Our starting design is an antibody Fv set against a head-to-tail connector complex protein, possibly just one domain of it. Its structures and binding effects are model predictions, and experiments might show something different.

Target: MSQWDEVVEVYSAVENTDGIYAKRDWTGPVLVLSSRASVQPDRNFEMRSPERDLAQERLHVYLPYTELVDDQHRVKWRGDWYEVDGPPDLWPYGSTRHTHLIIWRAKNG

Starting design: VH: QVQLQQPGTELVKPGASVKLSCKASGYTFNAALMHWVKQRPGQGLEWIGHIYLLKDKTNYNEKFKRMATLTVDKSSSTAYMQLSSLTSEDSAVYYCARPGPEPTSAMGYWGQGTSVTVSS VL: EIQMTQTTSSLSASLGDRVTISCRASQDMIITVNWYQQKPDGTVKLLIYYDDKLYSGVPSRFSGSGSGTDYSLTISNLEQEDIATYFCQQNTYPPYTFGGGTKLEIK

Predicted complex (target, then binder):
Amino acid sequence: MSQWDEVVEVYSAVENTDGIYAKRDWTGPVLVLSSRASVQPDRNFEMRSPERDLAQERLHVYLPYTELVDDQHRVKWRGDWYEVDGPPDLWPYGSTRHTHLIIWRAKNG
Amino acid sequence: QVQLQQPGTELVKPGASVKLSCKASGYTFNAALMHWVKQRPGQGLEWIGHIYLLKDKTNYNEKFKRMATLTVDKSSSTAYMQLSSLTSEDSAVYYCARPGPEPTSAMGYWGQGTSVTVSS
Amino acid sequence: EIQMTQTTSSLSASLGDRVTISCRASQDMIITVNWYQQKPDGTVKLLIYYDDKLYSGVPSRFSGSGSGTDYSLTISNLEQEDIATYFCQQNTYPPYTFGGGTKLEIK
């Protein structure tokens, strides 16, 4: 059963544009959006990779439709930071318009 | 102490264009979104659109898409809105606004608005 | 496009009163609703975000509530500085439409 009462915050890094090496700086991240969301565990990852499941948390995030999120963003949920895994899936049509993300973090971390 | 600085007034002739500025100070250029809002005298607020400052992506209210153009000059920390082919219906106060400092998409910072008057 | 309707355009109340301003969304979709105060001089401030969360620096006499299509802003213990126009806004599906506003006056 999905929960639509979660809140996620999507952040971008600050890019260092003064150097010849463009590296993302996560010490002062910039908020891209905050949104209600449904957040669910990735059940298929748990079955496919049980030993990695102990080291990594992977989640499905469903948002109201948005094109603002990409795979270089990070997501904050319930105080924890997650990375976006791959490009978001966009579902732009109908009354159930949504954006789907896969996010992950290291469990030790 | 974030400030969004807008010029106070612009007087424009019908059919002309105007480019409104919104200069940010007190924070880095890397703010994610800047919104623009119209208010006719004695009327409510209308969302015009926003620009994603880091990647120069825009999203417009369809009502304004043919007459408004949002841009950003990252070197001066200034967002711009150009309004084209102005008529008297475009006489209004135009605000810029952006999120922050709370982690919410709601517009926490507002400029004081630019009053645009379109008259011959 | 989701329309936000504030059916009350003007409201008079006395100092110390409890006032509730209503806002209704045209569609029953999952949205977030913000509330803004516009003072007579044109200054706009965010009061409430995420339906019911008090923005930093806003007095605790302001509160928001609602879900689905029906949202409200409540001002308890009304003060002279609360003379303003209040706007709701849905902030989920562009265009991020505002309600028509409710002008609050002290009688």

Numbering runs sequentially along each chain. I label binder residues heavy or light, and unlabelled ones are the target's.

On the target's strands, heavy A32 and heavy Y52 rest against V32, heavy P103 against E9, and heavy S105 hydrogen-bonds to S34. Among its loops, heavy L33 meets L68, heavy Y52 bonds to H73, and heavy K55 pairs with D70. Light Y50 covers V7 and S34, light T32 and light D51 meet R36, light I30 touches W4, and light T92 and light Y93 sit against P64.

We begin with heavy Y52→W, a probable impairment, and a large one. The tyrosine in CDR-H2 lies against V32 and hydrogen-bonds to H73, whereas the tryptophan candidate yields no reliable pose. Perhaps the larger ring cannot fit. The starting design remains the running best.

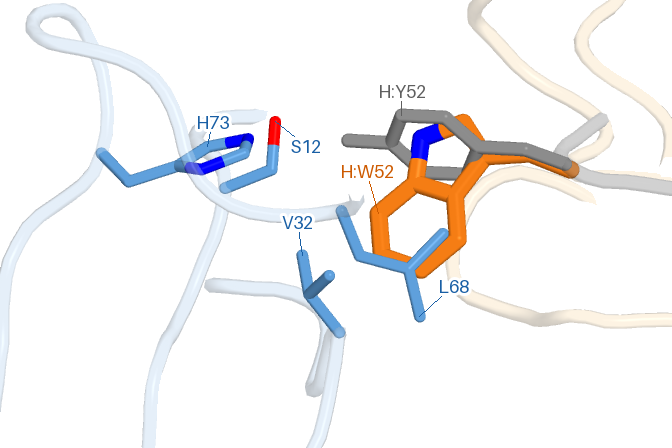
Heavy Y52→W, laid onto the earlier pose near V32, L68 and H73, with the old side chain gray, the new one orange and target residues blue. Each close-up shows one of several predicted models, with close polar atoms joined by dashes; the text goes by what most predictions agree on, which may be fewer bonds.

Light Y50→F is expected to raise affinity for the target. Removing the hydroxyl in CDR-L2 costs a hydrogen bond to the S35 backbone, but the ring keeps V7 and S34 and now lies against S35, while the residue's backbone bonds to R36. Close nonpolar contact seems worth more here than the hydroxyl. This candidate becomes the running best.

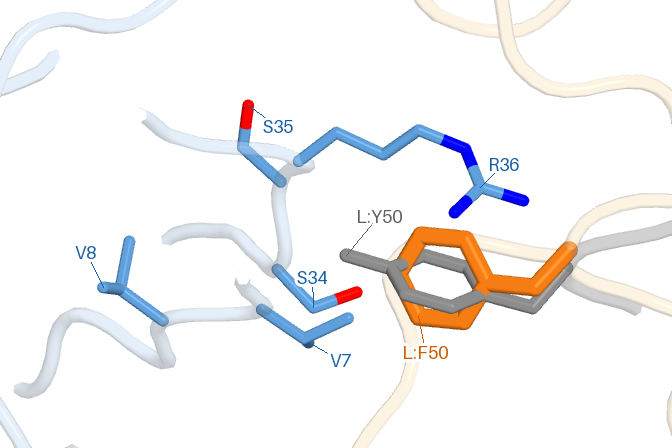
Light Y50→F beside V7, S34, S35 and R36.

Light Y93→W leaves the modelled complex about as stable as before. In CDR-L3, tryptophan keeps tyrosine's contacts with P64 and R97 and adds Y65, though backbone hydrogen bonds to L31 and R36 lapse elsewhere. Either ring apparently serves, and the tyrosine stays.

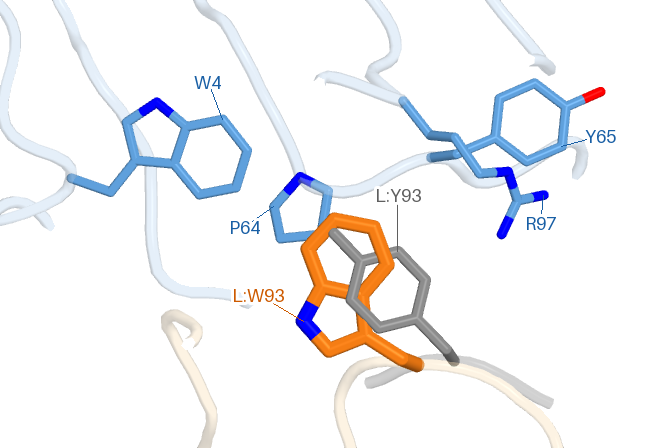
Light Y93→W with P64, Y65 and R97.

With light F50→E, the binder is predicted to bind far worse, and no trustworthy pose emerges. The phenylalanine covered V7, S34 and S35. Burying a carboxylate there would plausibly be costly, even with positive R36 next door.

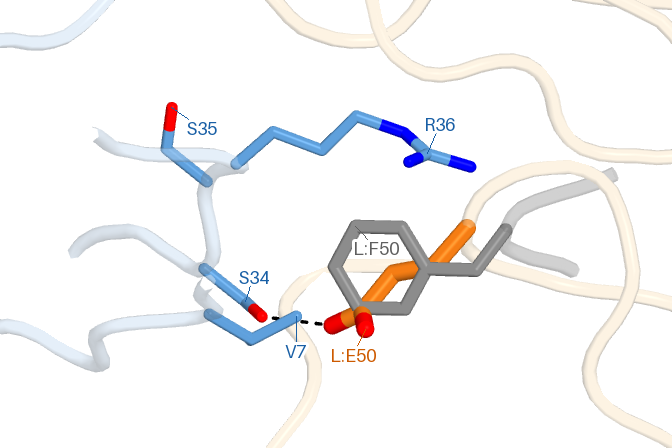
Light F50→E near V7, S34, S35 and R36.

After light I30→V, computed binding is essentially unchanged. Both side chains reach W4 from CDR-L1, so isoleucine's extra carbon seems to matter little. The running best stands.

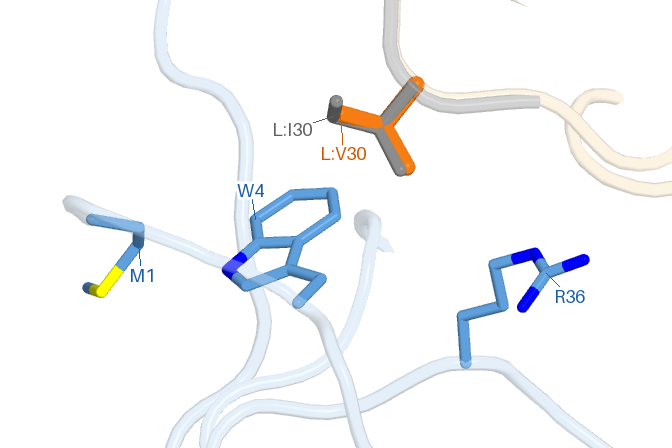
Light I30→V next to W4 and R36.

Heavy L54→V is a probable impairment. Leucine in CDR-H2 only grazes S12, A13 and V30, and the shorter valine brushes just S12. Heavy A32 also loses its backbone hydrogen bond to L31, so this peripheral residue may help seat its neighbours.

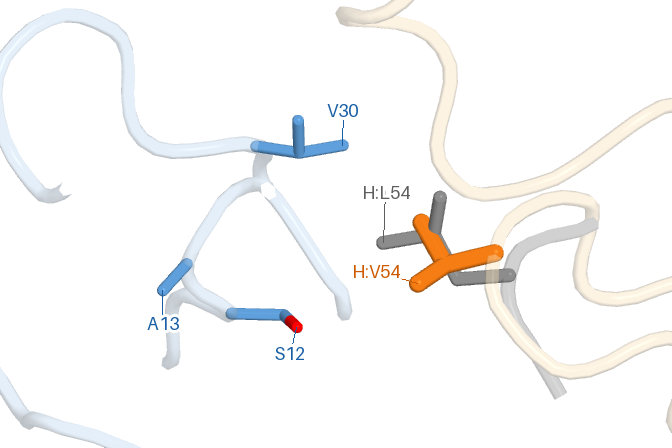
Heavy L54→V alongside S12, A13 and V30.

Light D51→Y is expected to lower affinity sharply. The CDR-L2 aspartate forms a salt bridge with R36, while tyrosine merely leans on it, and light F50 loses its backbone bond to the same arginine. A neutral ring seems a poor substitute for the opposite charge.

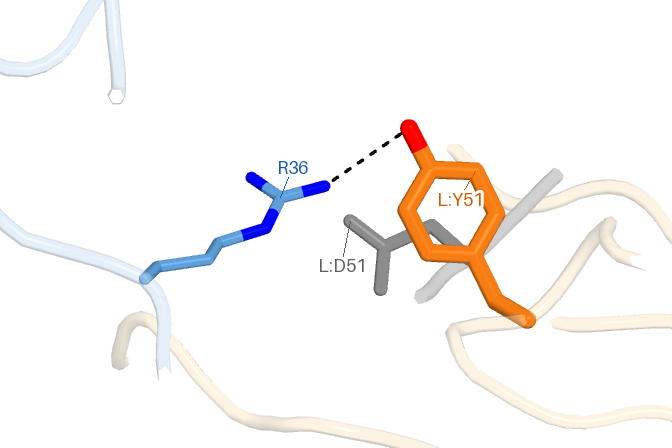
Light D51→Y facing R36.

Light Y93→I greatly destabilizes the predicted complex. Where tyrosine lay against P64 and R97, isoleucine finds no lasting contact, and heavy A32 slips off V32. A short, branched side chain probably cannot reach what the ring did.

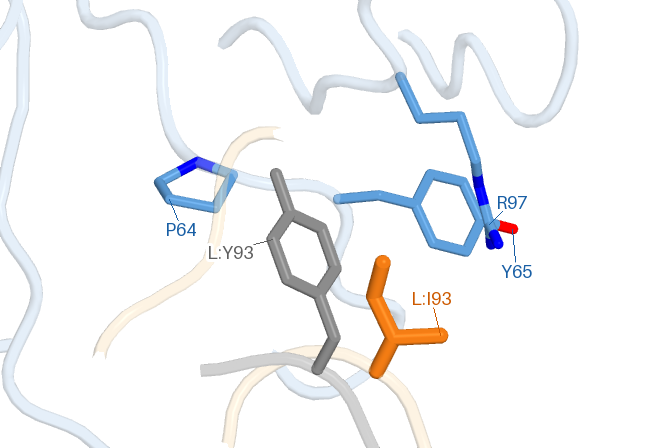
Light Y93→I with P64, Y65 and R97.

As for light F50→Q, the binder ends up binding worse in the model. Glutamine keeps V7 but gives up S34, S35 and the backbone bond to R36. Light I30 picks up S2 and R36, without making up the loss. Even uncharged, a flexible polar side chain appears to cover this surface less well than a ring.

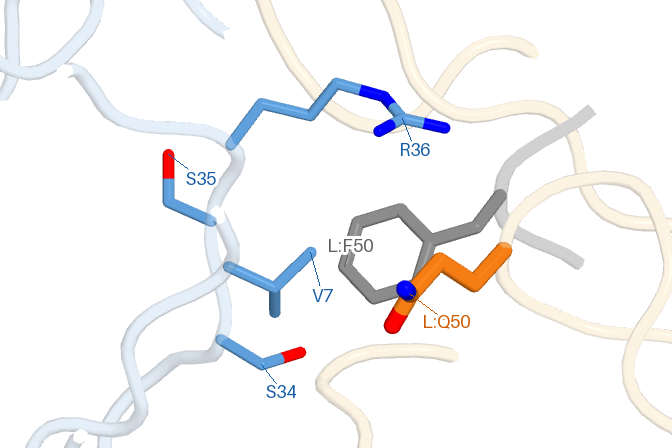
Light F50→Q against V7, S34, S35 and R36.

Predicted binding after heavy P103→H is much reduced. In CDR-H3, histidine keeps proline's contact with E9, touches and hydrogen-bonds to Y11, and makes a backbone bond to S34, while heavy S105 loses its own backbone bond there. The added contacts do not explain the result; proline's rigidity may be holding the loop in shape.

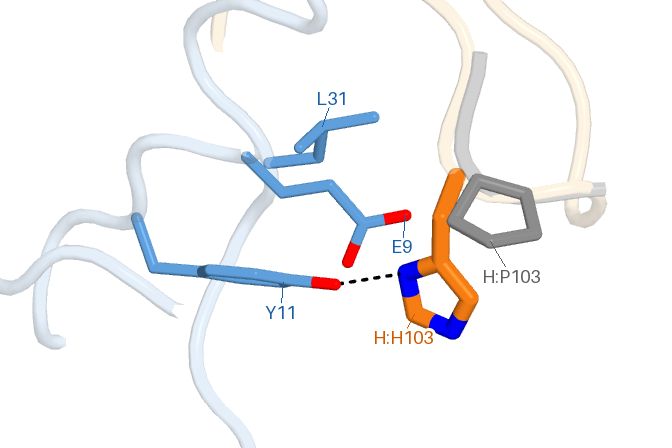
Heavy P103→H near E9, Y11 and L31.

Heavy Y52→I is a probable setback. In the running best, tyrosine spans V32, L68 and H73, but isoleucine reaches only L68 and cannot hydrogen-bond to H73. Heavy A32 and heavy S105 lose their hydrogen bonds too. Since tryptophan also fares badly, the site seems matched to tyrosine's shape and hydroxyl.

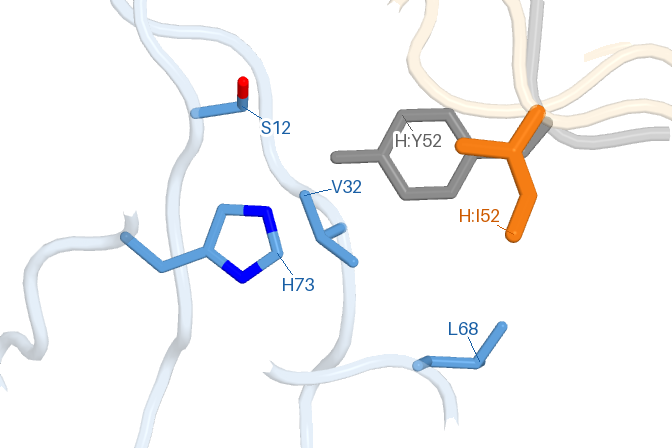
Heavy Y52→I among V32, L68 and H73.

Light Y93→V is expected to weaken binding. Like isoleucine, valine leaves P64 and R97 without settling anywhere else, which again suggests too little reach. The contacts do not clearly explain why it suffers less.

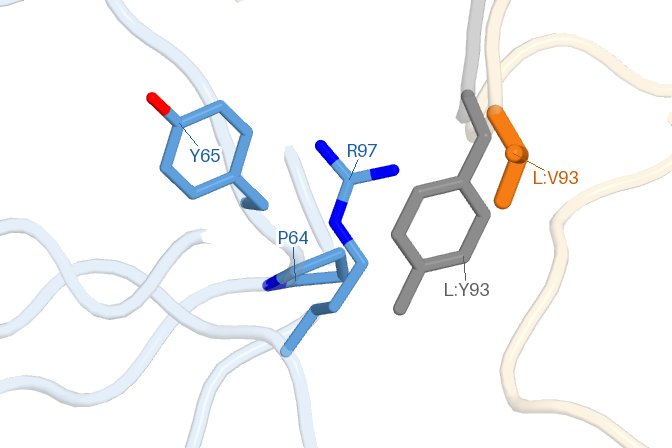
Light Y93→V with P64, Y65 and R97.

Light D51→E leaves the computed complex about as stable as it was. The salt bridge to R36 survives, while light T32 leaves that arginine and heavy H50 meets L68. Charge appears to matter more than length, and the aspartate stays.

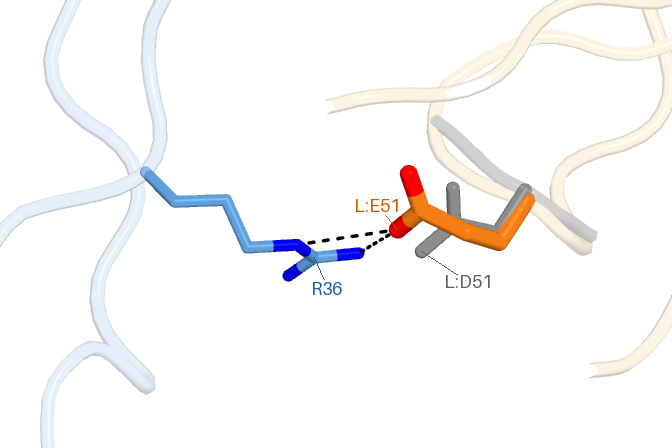
Light D51→E facing R36.

With heavy K55→R, the binder is predicted to bind about as well as before. Arginine keeps this CDR-H2 position's salt bridge to D70, adds one to E15 and hydrogen-bonds to H73. But it also approaches the positive R24, and backbone bonds to L31 and R36 disappear elsewhere. Gains and losses may cancel, and we keep lysine.

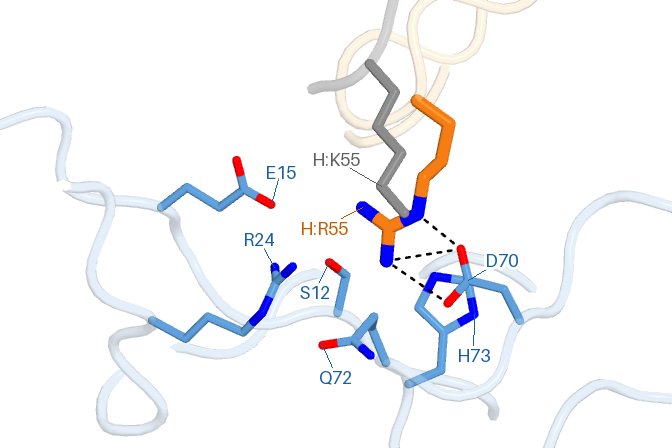
Heavy K55→R surrounded by E15, R24, D70 and H73.

Binding after light I31→E is improved, according to the prediction. Isoleucine in CDR-L1 hardly meets R36, whereas the glutamate residue makes a backbone hydrogen bond to it. Light F50 now presses against R36 as light T32 lets go. Negative charge may suit the arginine's surroundings, although no new salt bridge appears. This swap joins light F50 in the running best.

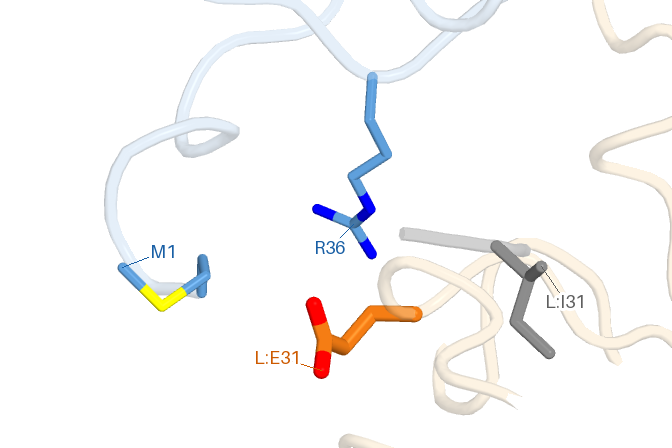
Light I31→E near M1 and R36, with the old binder laid onto the new pose.

Light Y93→L is a probable impairment. Leucine does reach P64 and picks up Y65, but it loses R97. Hydrophobic contact alone seems insufficient, since proline and arginine both tend to stack well against a flat aromatic face. The tyrosine stays.

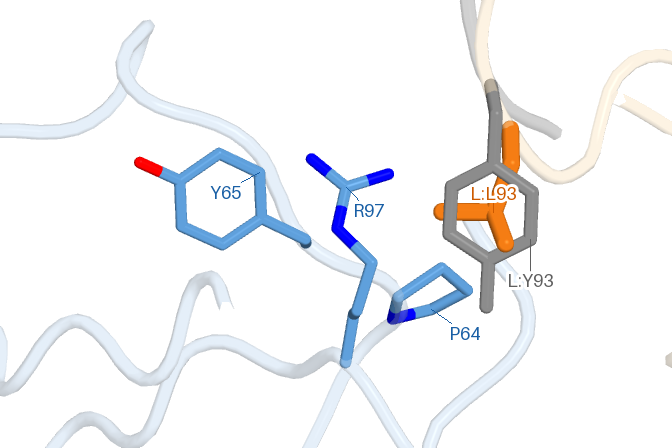
Light Y93→L with P64, Y65 and R97.

Heavy A32→W is expected to lower affinity severely. Alanine in CDR-H1 tucks against V32 and bonds backbone to backbone with L31, while the tryptophan candidate has no dependable pose. So close an approach probably leaves no room for a bulky ring.

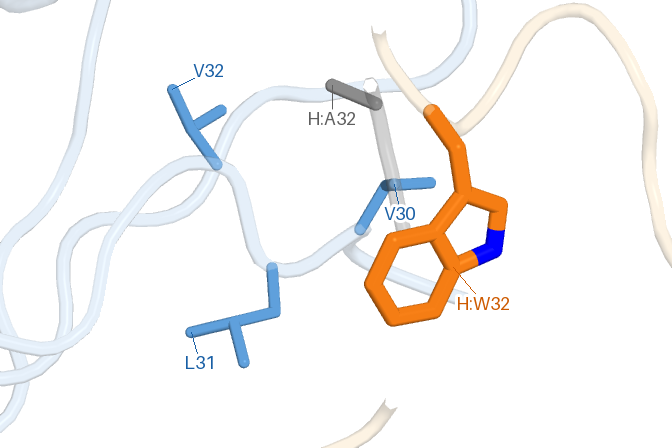
Heavy A32→W beside V30, L31 and V32.

The best design overall therefore carries light Y50→F and light I31→E. Its modelled interface is confident, and it is predicted to bind far better than the start.

Final design: VH: QVQLQQPGTELVKPGASVKLSCKASGYTFNAALMHWVKQRPGQGLEWIGHIYLLKDKTNYNEKFKRMATLTVDKSSSTAYMQLSSLTSEDSAVYYCARPGPEPTSAMGYWGQGTSVTVSS VL: EIQMTQTTSSLSASLGDRVTISCRASQDMIETVNWYQQKPDGTVKLLIYFDDKLYSGVPSRFSGSGSGTDYSLTISNLEQEDIATYFCQQNTYPPYTFGGGTKLEIK

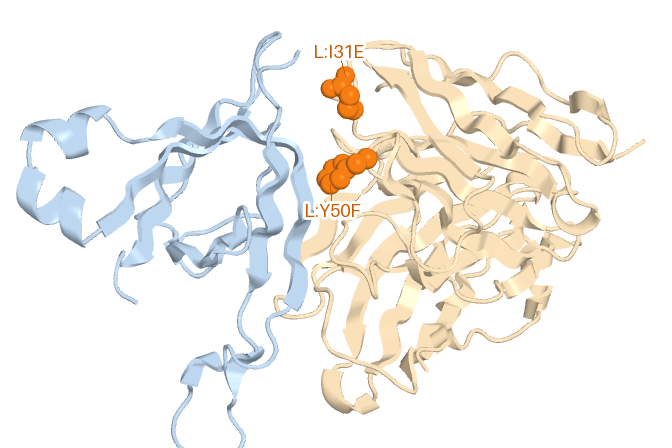
The whole final complex, with the target pale blue, the binder pale orange and side chains that differ from the start as orange spheres.

So what does this target want? On the light chain, the predictions favor a nonpolar ring at 50 over V7, S34 and S35, and acidic residues at 31 and 51 around R36, with either acid serving at 51. They favor an aromatic at light 93 against P64 and R97, and accept isoleucine or valine at light 30 beside W4.

On the heavy chain, they favor a small residue at 32 against L31 and V32, tyrosine at 52 reaching H73, leucine over valine at 54, a positive charge at 55 for D70, and proline at 103 beside E9.

They argue against bulk at heavy 32, enlarging or removing the ring at heavy 52, glutamate or glutamine at light 50, aliphatic side chains at light 93, and trading away the charge at light 51. Extra contacts alone do not earn a better prediction, particularly when backbone hydrogen bonds to the target's strands are lost along the way.